# Side-chain swaps in an antibody Fv against YerC/YecD

Target, the TrpR-related protein YerC/YecD from Bacilli: MRIDQLKEQDIETFFKAVMSLENVDECYDFFDDLMTLKEMKIFLMRFNVAQMLLDGKTYQEIEEETHASTAIISRVKRSCEEGNQSYQLLRDRLVKQDRLIIEEAQGFKH

Starting Fv: VH: DVQLQESGPGLVKPSQSLSLTCSVTGYSINSGFDWSWIRQFPGNKLEWMGYITYDGETGFNPSLKSRFSITRDTSKNQFFLKLNSVTTEDTATYYCTRTGVDDYDKDFWGQGTSVTVSS VL: DIQLTQTTSSLSASLGDRVTISCRASQDIFDYLNWYQQKPDGTVKLLIYYADILASGVPSRFTASGSGRDYSLAISNLEQEDIATYFCQQSFYSPLTFGGGTKLEIK

The site is mostly helical. It includes a basic patch (Arg75, Lys77, Arg78), nonpolar residues (Ile42, Met45, Ile72), a stretch around Tyr59 and Glu63, and a loop from His67 to Ser69.

Binder residues carry H: (heavy) or L: (light), and target residues have no prefix. Numbering is sequential along each chain, not by an antibody scheme. Each round modifies the working design, the best so far, and is compared with it. All structures and outcomes are computed predictions and may not reflect real binding.

## Round 1: H:Gly59→Lys/H:Tyr104→Val

With H:Gly59→Lys/H:Tyr104→Val, the binder is predicted to bind far more weakly than the starting design. H:Gly59 only grazes Gln60, as H:Tyr104 does Arg2 and Gln5. The variant cannot be placed reliably, and such faint contacts do not explain the drop.

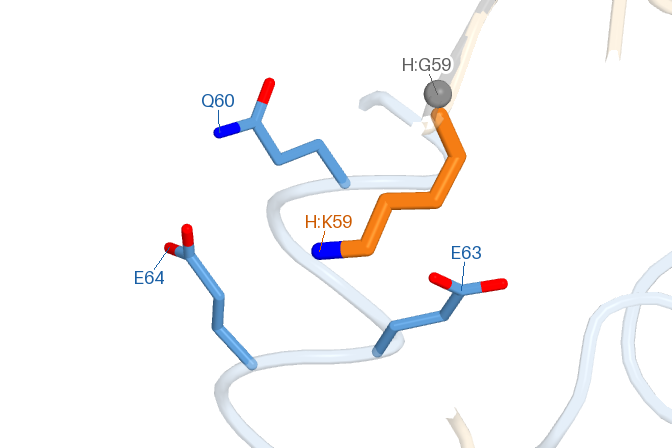
H:Gly59→Lys near Gln60, Glu63 and Glu64, with the old side chain gray, the new one orange and target residues blue. The close-ups each come from a single predicted structure, whose polar contacts are dashed; some don't hold up in repeat predictions, and the text doesn't count them.

## Round 2: H:Tyr54→Ser/H:Thr58→Leu/L:Phe92→Thr

For H:Tyr54→Ser/H:Thr58→Leu/L:Phe92→Thr, predicted affinity declines sharply. Beforehand, H:Tyr54 lies against Lys77 and hydrogen-bonds to Glu81, the H:Thr58 backbone bonds to Gln60, and L:Phe92 covers Ile42, Met45 and Ile72. The variant's position is uncertain, but trading both rings for small polar groups plausibly sacrifices packing.

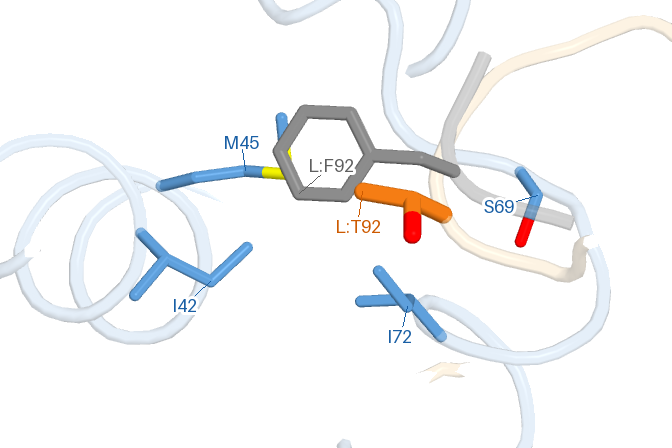
L:Phe92→Thr with Ile42, Met45, Ser69 and Ile72.

## Round 3: H:Thr53→Phe/H:Asp103→Gln/L:Tyr93→Thr

Introducing H:Thr53→Phe/H:Asp103→Gln/L:Tyr93→Thr greatly lowers modelled affinity. H:Thr53 originally rests against Tyr59 and L:Tyr93 against His67, while H:Asp103 has no lasting partner. No dependable complex emerges. Phenylalanine may crowd Tyr59, or threonine may leave His67 uncovered.

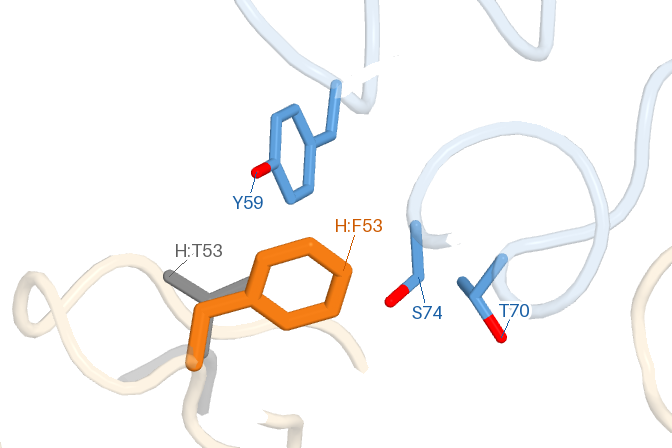
H:Thr53→Phe with Tyr59, Thr70 and Ser74.

## Round 4: H:Tyr104→Asn/L:Leu96→Met

H:Tyr104→Asn/L:Leu96→Met improves predicted affinity and becomes the working design. L:Leu96 only brushes Ser69 and Thr70, whereas the longer, flexible methionine settles against Ser69. H:Asn104 gives up tyrosine's marginal contacts, and H:Asp102 trades its salt bridge with Arg75 for one with Arg78. A closer fit at Ser69 may help, though neither swap is tested alone.

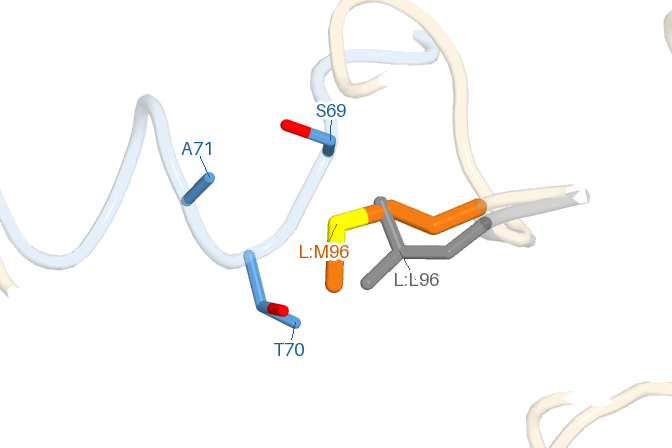
L:Leu96→Met with Ser69, Thr70 and Ala71.

## Round 5: H:Tyr54→Asp/H:Glu57→Ile/L:Asp28→Lys

On the model's reading, H:Tyr54→Asp/H:Glu57→Ile/L:Asp28→Lys is a large loss for binding. The variant has no trustworthy placement, so the reasons are inferred. Aspartate would bring negative charge toward Glu81, isoleucine cannot make H:Glu57's side-chain hydrogen bond to the Tyr59 backbone, and lysine would repel Lys38, the salt-bridge partner of L:Asp28.

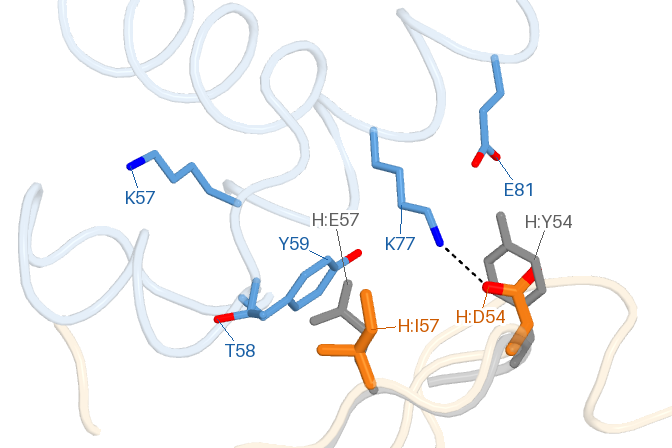
H:Glu57→Ile and H:Tyr54→Asp with Thr58, Tyr59, Lys77 and Glu81.

## Round 6: H:Asp55→Gln/H:Val101→Trp

The H:Asp55→Gln/H:Val101→Trp variant is expected to bind worse. H:Asp55 forms a salt bridge with Lys77 but sits near the like-charged Glu81; glutamine hydrogen-bonds to both. Tryptophan touches Ser74, Arg75 and Arg78, as valine does.

H:Asp103 gains a salt bridge to Arg75, but H:Asp102 and H:Asp105 lose theirs to Arg78, and H:Tyr54 no longer lies against Lys77. The bulky ring may be displacing its acidic neighbors.

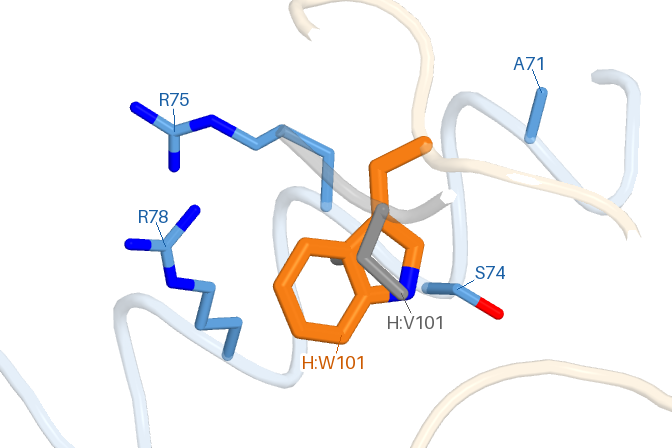
H:Val101→Trp with Ser74, Arg75 and Arg78.

## Round 7: H:Tyr51→Trp/L:Asp28→Tyr/L:Ser91→Leu

With H:Tyr51→Trp/L:Asp28→Tyr/L:Ser91→Leu, computed binding is much weaker than the working design's. H:Tyr51 fits among Tyr59, Glu63 and Thr70, hydrogen-bonding to Glu63, and the L:Ser91 backbone bonds to Ser69. The variant's arrangement is unresolved. Larger side chains may not fit here, and L:Tyr28 has no charge to pair with Lys38.

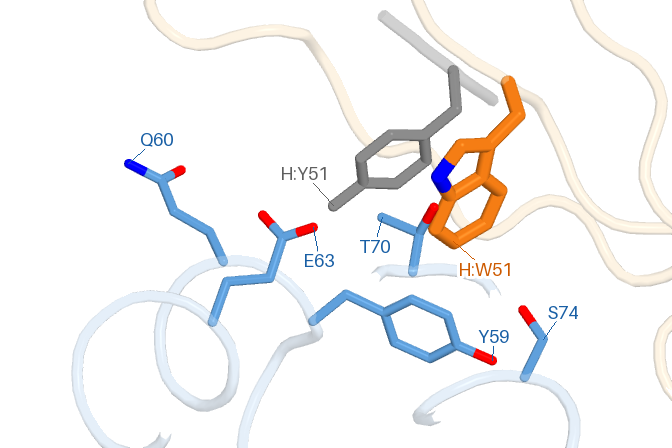
H:Tyr51→Trp with Tyr59, Glu63 and Thr70.

## Round 8: H:Tyr51→Gly/H:Asp105→Ser/L:Phe92→Leu

For H:Tyr51→Gly/H:Asp105→Ser/L:Phe92→Leu, modelled affinity falls steeply. Glycine keeps none of H:Tyr51's contacts, and serine loses the salt bridge to Arg78. Leucine retains Ile72 and the backbone bond to Ser69, while touching Ile42 instead of Met45. H:Trp48 newly reaches Thr70, but packing against Lys38, Thr58 and Lys77 is lost. The heavy-chain swaps look the likelier causes, since they remove contacts outright.

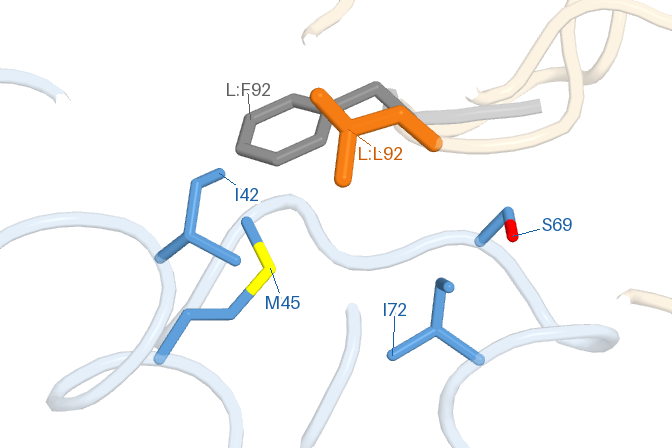
L:Phe92→Leu with Ile42, Met45, Ser69 and Ile72.

## Round 9: H:Glu57→Gln/H:Thr99→Pro/H:Val101→Ile

Introducing H:Glu57→Gln/H:Thr99→Pro/H:Val101→Ile raises predicted affinity, and all three swaps join the working design. Glutamine loses contact with Thr58 but still rests against Tyr59 and bonds to its backbone, which needs no charge. Isoleucine meets Ser74, Arg75 and Arg78 as valine does, perhaps more snugly. Neither residue at H:99 engages the target, though proline may stiffen CDR-H3. The contacts do not single out a cause.

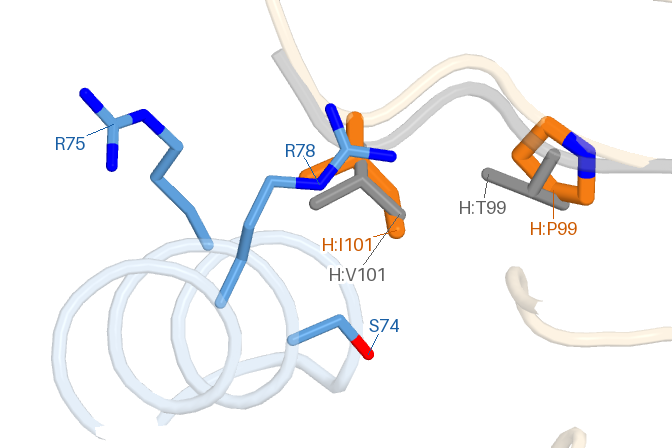
H:Val101→Ile and H:Thr99→Pro with Ser74, Arg75 and Arg78.

## Round 10: L:Ile29→Val/L:Ala55→Asn/L:Ser91→Val

L:Ile29→Val/L:Ala55→Asn/L:Ser91→Val weakens predicted affinity. L:29 and L:55 make no lasting target contact before or after, and L:Val91 preserves the backbone bond to Ser69. The differences appear in the heavy chain: H:Ile101 leaves Ser74 and Arg78, and H:Asp102 loses its salt bridge, while H:Phe33 reaches Arg78 and H:Asp34 bonds to Thr70. The swaps may shift how the whole Fv sits.

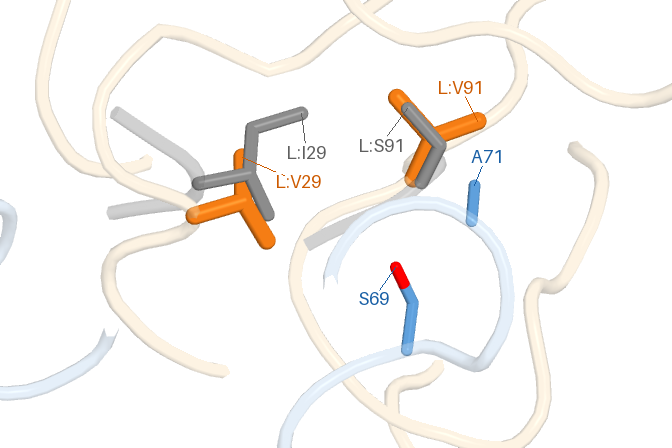
L:Ser91→Val and L:Ile29→Val with Ser69 and Ala71.

## Round 11: H:Ile101→Asp/L:Phe92→Glu

By the prediction, H:Ile101→Asp/L:Phe92→Glu is a major loss for binding. No convincing complex forms. Glutamate would put a charge against the nonpolar Met45 and Ile72, where phenylalanine sits. Aspartate might suit the arginines at H:101 electrostatically, but it removes the hydrocarbon surface that isoleucine lays against them.

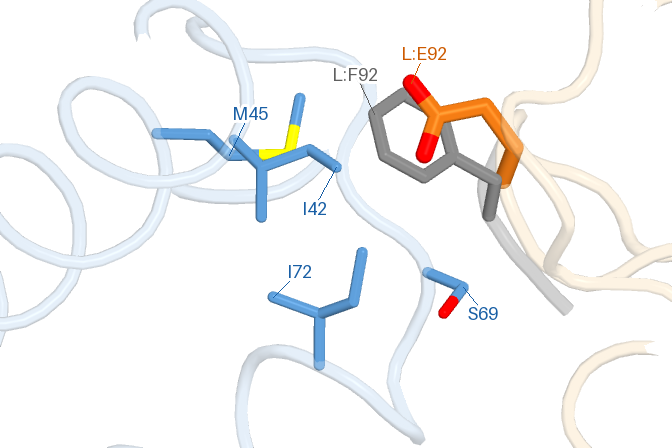
L:Phe92→Glu, laid onto the earlier design's pose, with Ile42, Met45, Ser69 and Ile72.

## Round 12: H:Phe33→Arg/H:Asp55→Asn

The H:Phe33→Arg/H:Asp55→Asn variant is expected to bind far worse. Phenylalanine only skims Arg78, whereas arginine brings a like charge close to it. Asparagine loses the Lys77 salt bridge and finds no replacement. H:Gln57 also loses its packing against Tyr59, and H:Ile101 against Arg75. Both swaps make the binder more positive opposite a basic patch, a plausible cause.

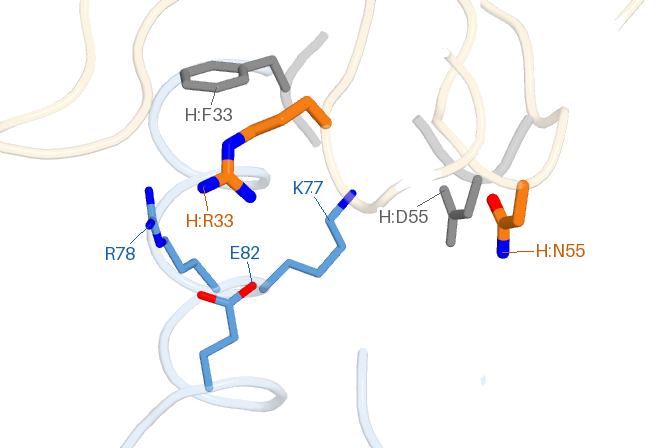
H:Asp55→Asn and H:Phe33→Arg with Lys77, Arg78 and Glu82.

## Round 13: H:Asp34→Leu/L:Phe30→Ser

With H:Asp34→Leu/L:Phe30→Ser, the binder is predicted to bind more weakly than the working design. Leucine exchanges aspartate's hydrogen bond to Ser74 for contact with Tyr59 and Thr70. L:Phe30 spans Lys38, Lys41 and Ile42, but serine reaches only Ile42. The new packing apparently cannot offset these losses.

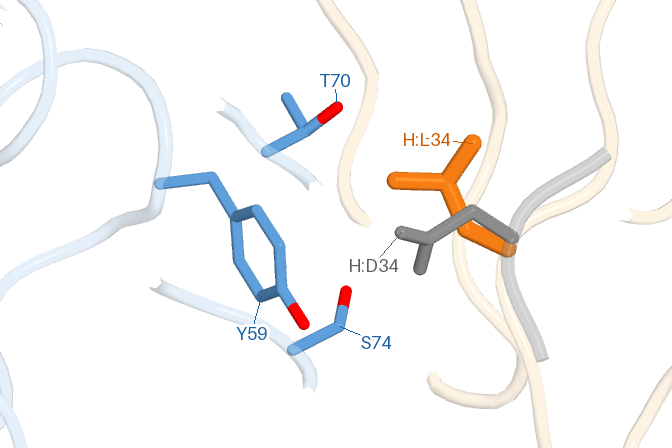
H:Asp34→Leu with Tyr59, Thr70 and Ser74.

## Round 14: H:Tyr51→Gly/H:Thr53→Leu/L:Phe30→Asn

For H:Tyr51→Gly/H:Thr53→Leu/L:Phe30→Asn, computed affinity drops heavily. The model finds no credible placement. The swaps alter H:Tyr51 and H:Thr53, both of which rest against Tyr59, and remove the ring covering Lys38, Lys41 and Ile42. Lost aromatic packing in both chains would fit rounds 8 and 13.

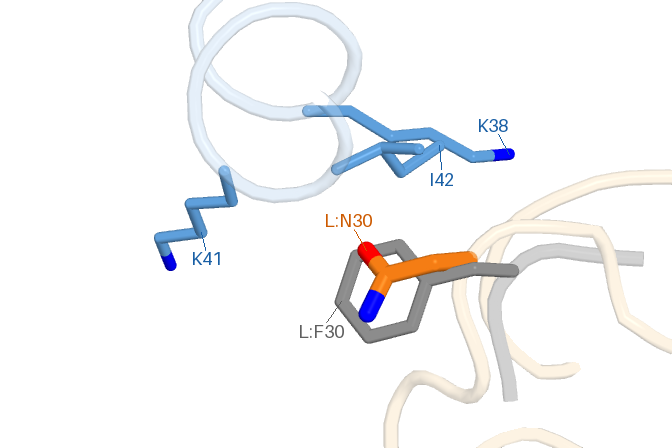
L:Phe30→Asn with Lys38, Lys41 and Ile42.

## Round 15: H:Phe33→Lys/H:Tyr54→Lys/H:Asp105→Glu

Introducing H:Phe33→Lys/H:Tyr54→Lys/H:Asp105→Glu lowers predicted affinity. H:Lys54 forms a salt bridge with Glu81 but lacks tyrosine's contact with Lys77, and H:Glu105 keeps the bridge to Arg78. H:Lys33 puts positive charge near Arg78, as arginine does in round 12, and repulsion may again contribute. H:Thr58 gains a backbone bond to Gln60, while H:Ile101 loses contact with Arg75 and L:Asp28 its packing against Lys38.

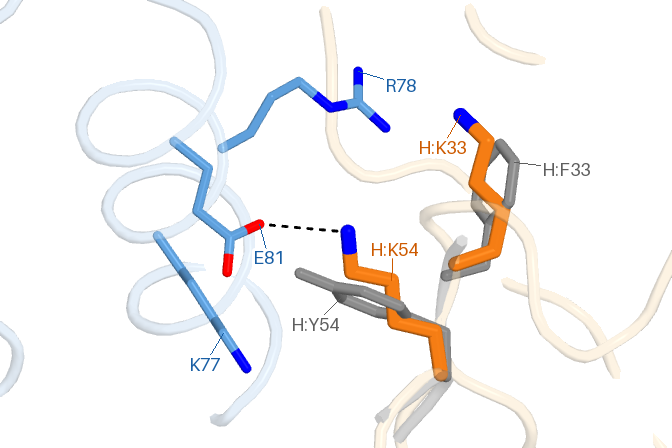
H:Tyr54→Lys and H:Phe33→Lys with Lys77, Arg78 and Glu81.

## The resulting design

The best design comes from round 9 and carries H:Glu57→Gln/H:Thr99→Pro/H:Val101→Ile/H:Tyr104→Asn/L:Leu96→Met. It is predicted to bind better than the start, with moderate confidence in the interface.

Final Fv: VH: DVQLQESGPGLVKPSQSLSLTCSVTGYSINSGFDWSWIRQFPGNKLEWMGYITYDGQTGFNPSLKSRFSITRDTSKNQFFLKLNSVTTEDTATYYCTRPGIDDNDKDFWGQGTSVTVSS VL: DIQLTQTTSSLSASLGDRVTISCRASQDIFDYLNWYQQKPDGTVKLLIYYADILASGVPSRFTASGSGRDYSLAISNLEQEDIATYFCQQSFYSPMTFGGGTKLEIK

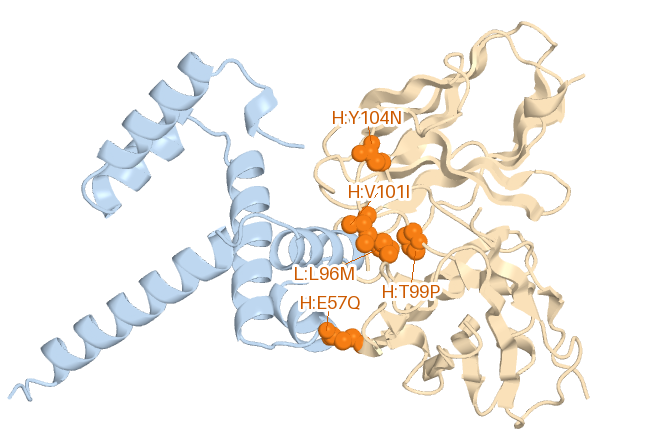
The whole final complex, with the target pale blue, the binder pale orange and side chains that differ from the start as orange spheres.

## What the target wants

Every round combines swaps, so preferences at single positions are inferences. The predictions favor aromatic rings at L:30 and L:92 over the face around Ile42, Met45 and Ile72. They favor tyrosines at H:51, beside Tyr59 and Glu63, and at H:54, beside Lys77 and Glu81.

The basic residues appear to want acidic partners: L:28 for Lys38, H:55 for Lys77, and H:102 and H:105 for Arg78. A mid-sized aliphatic side chain suits H:101. The favored design also has hydrogen-bonding side chains at H:34 and H:57, methionine at L:96, and backbone bonds from CDR-L3 to His67 and Ser69.

The predictions argue against positive charge at H:33, shrinking the contacting rings, neutralizing the paired acids, charge at L:92, and extra bulk such as tryptophan at H:51 or H:101.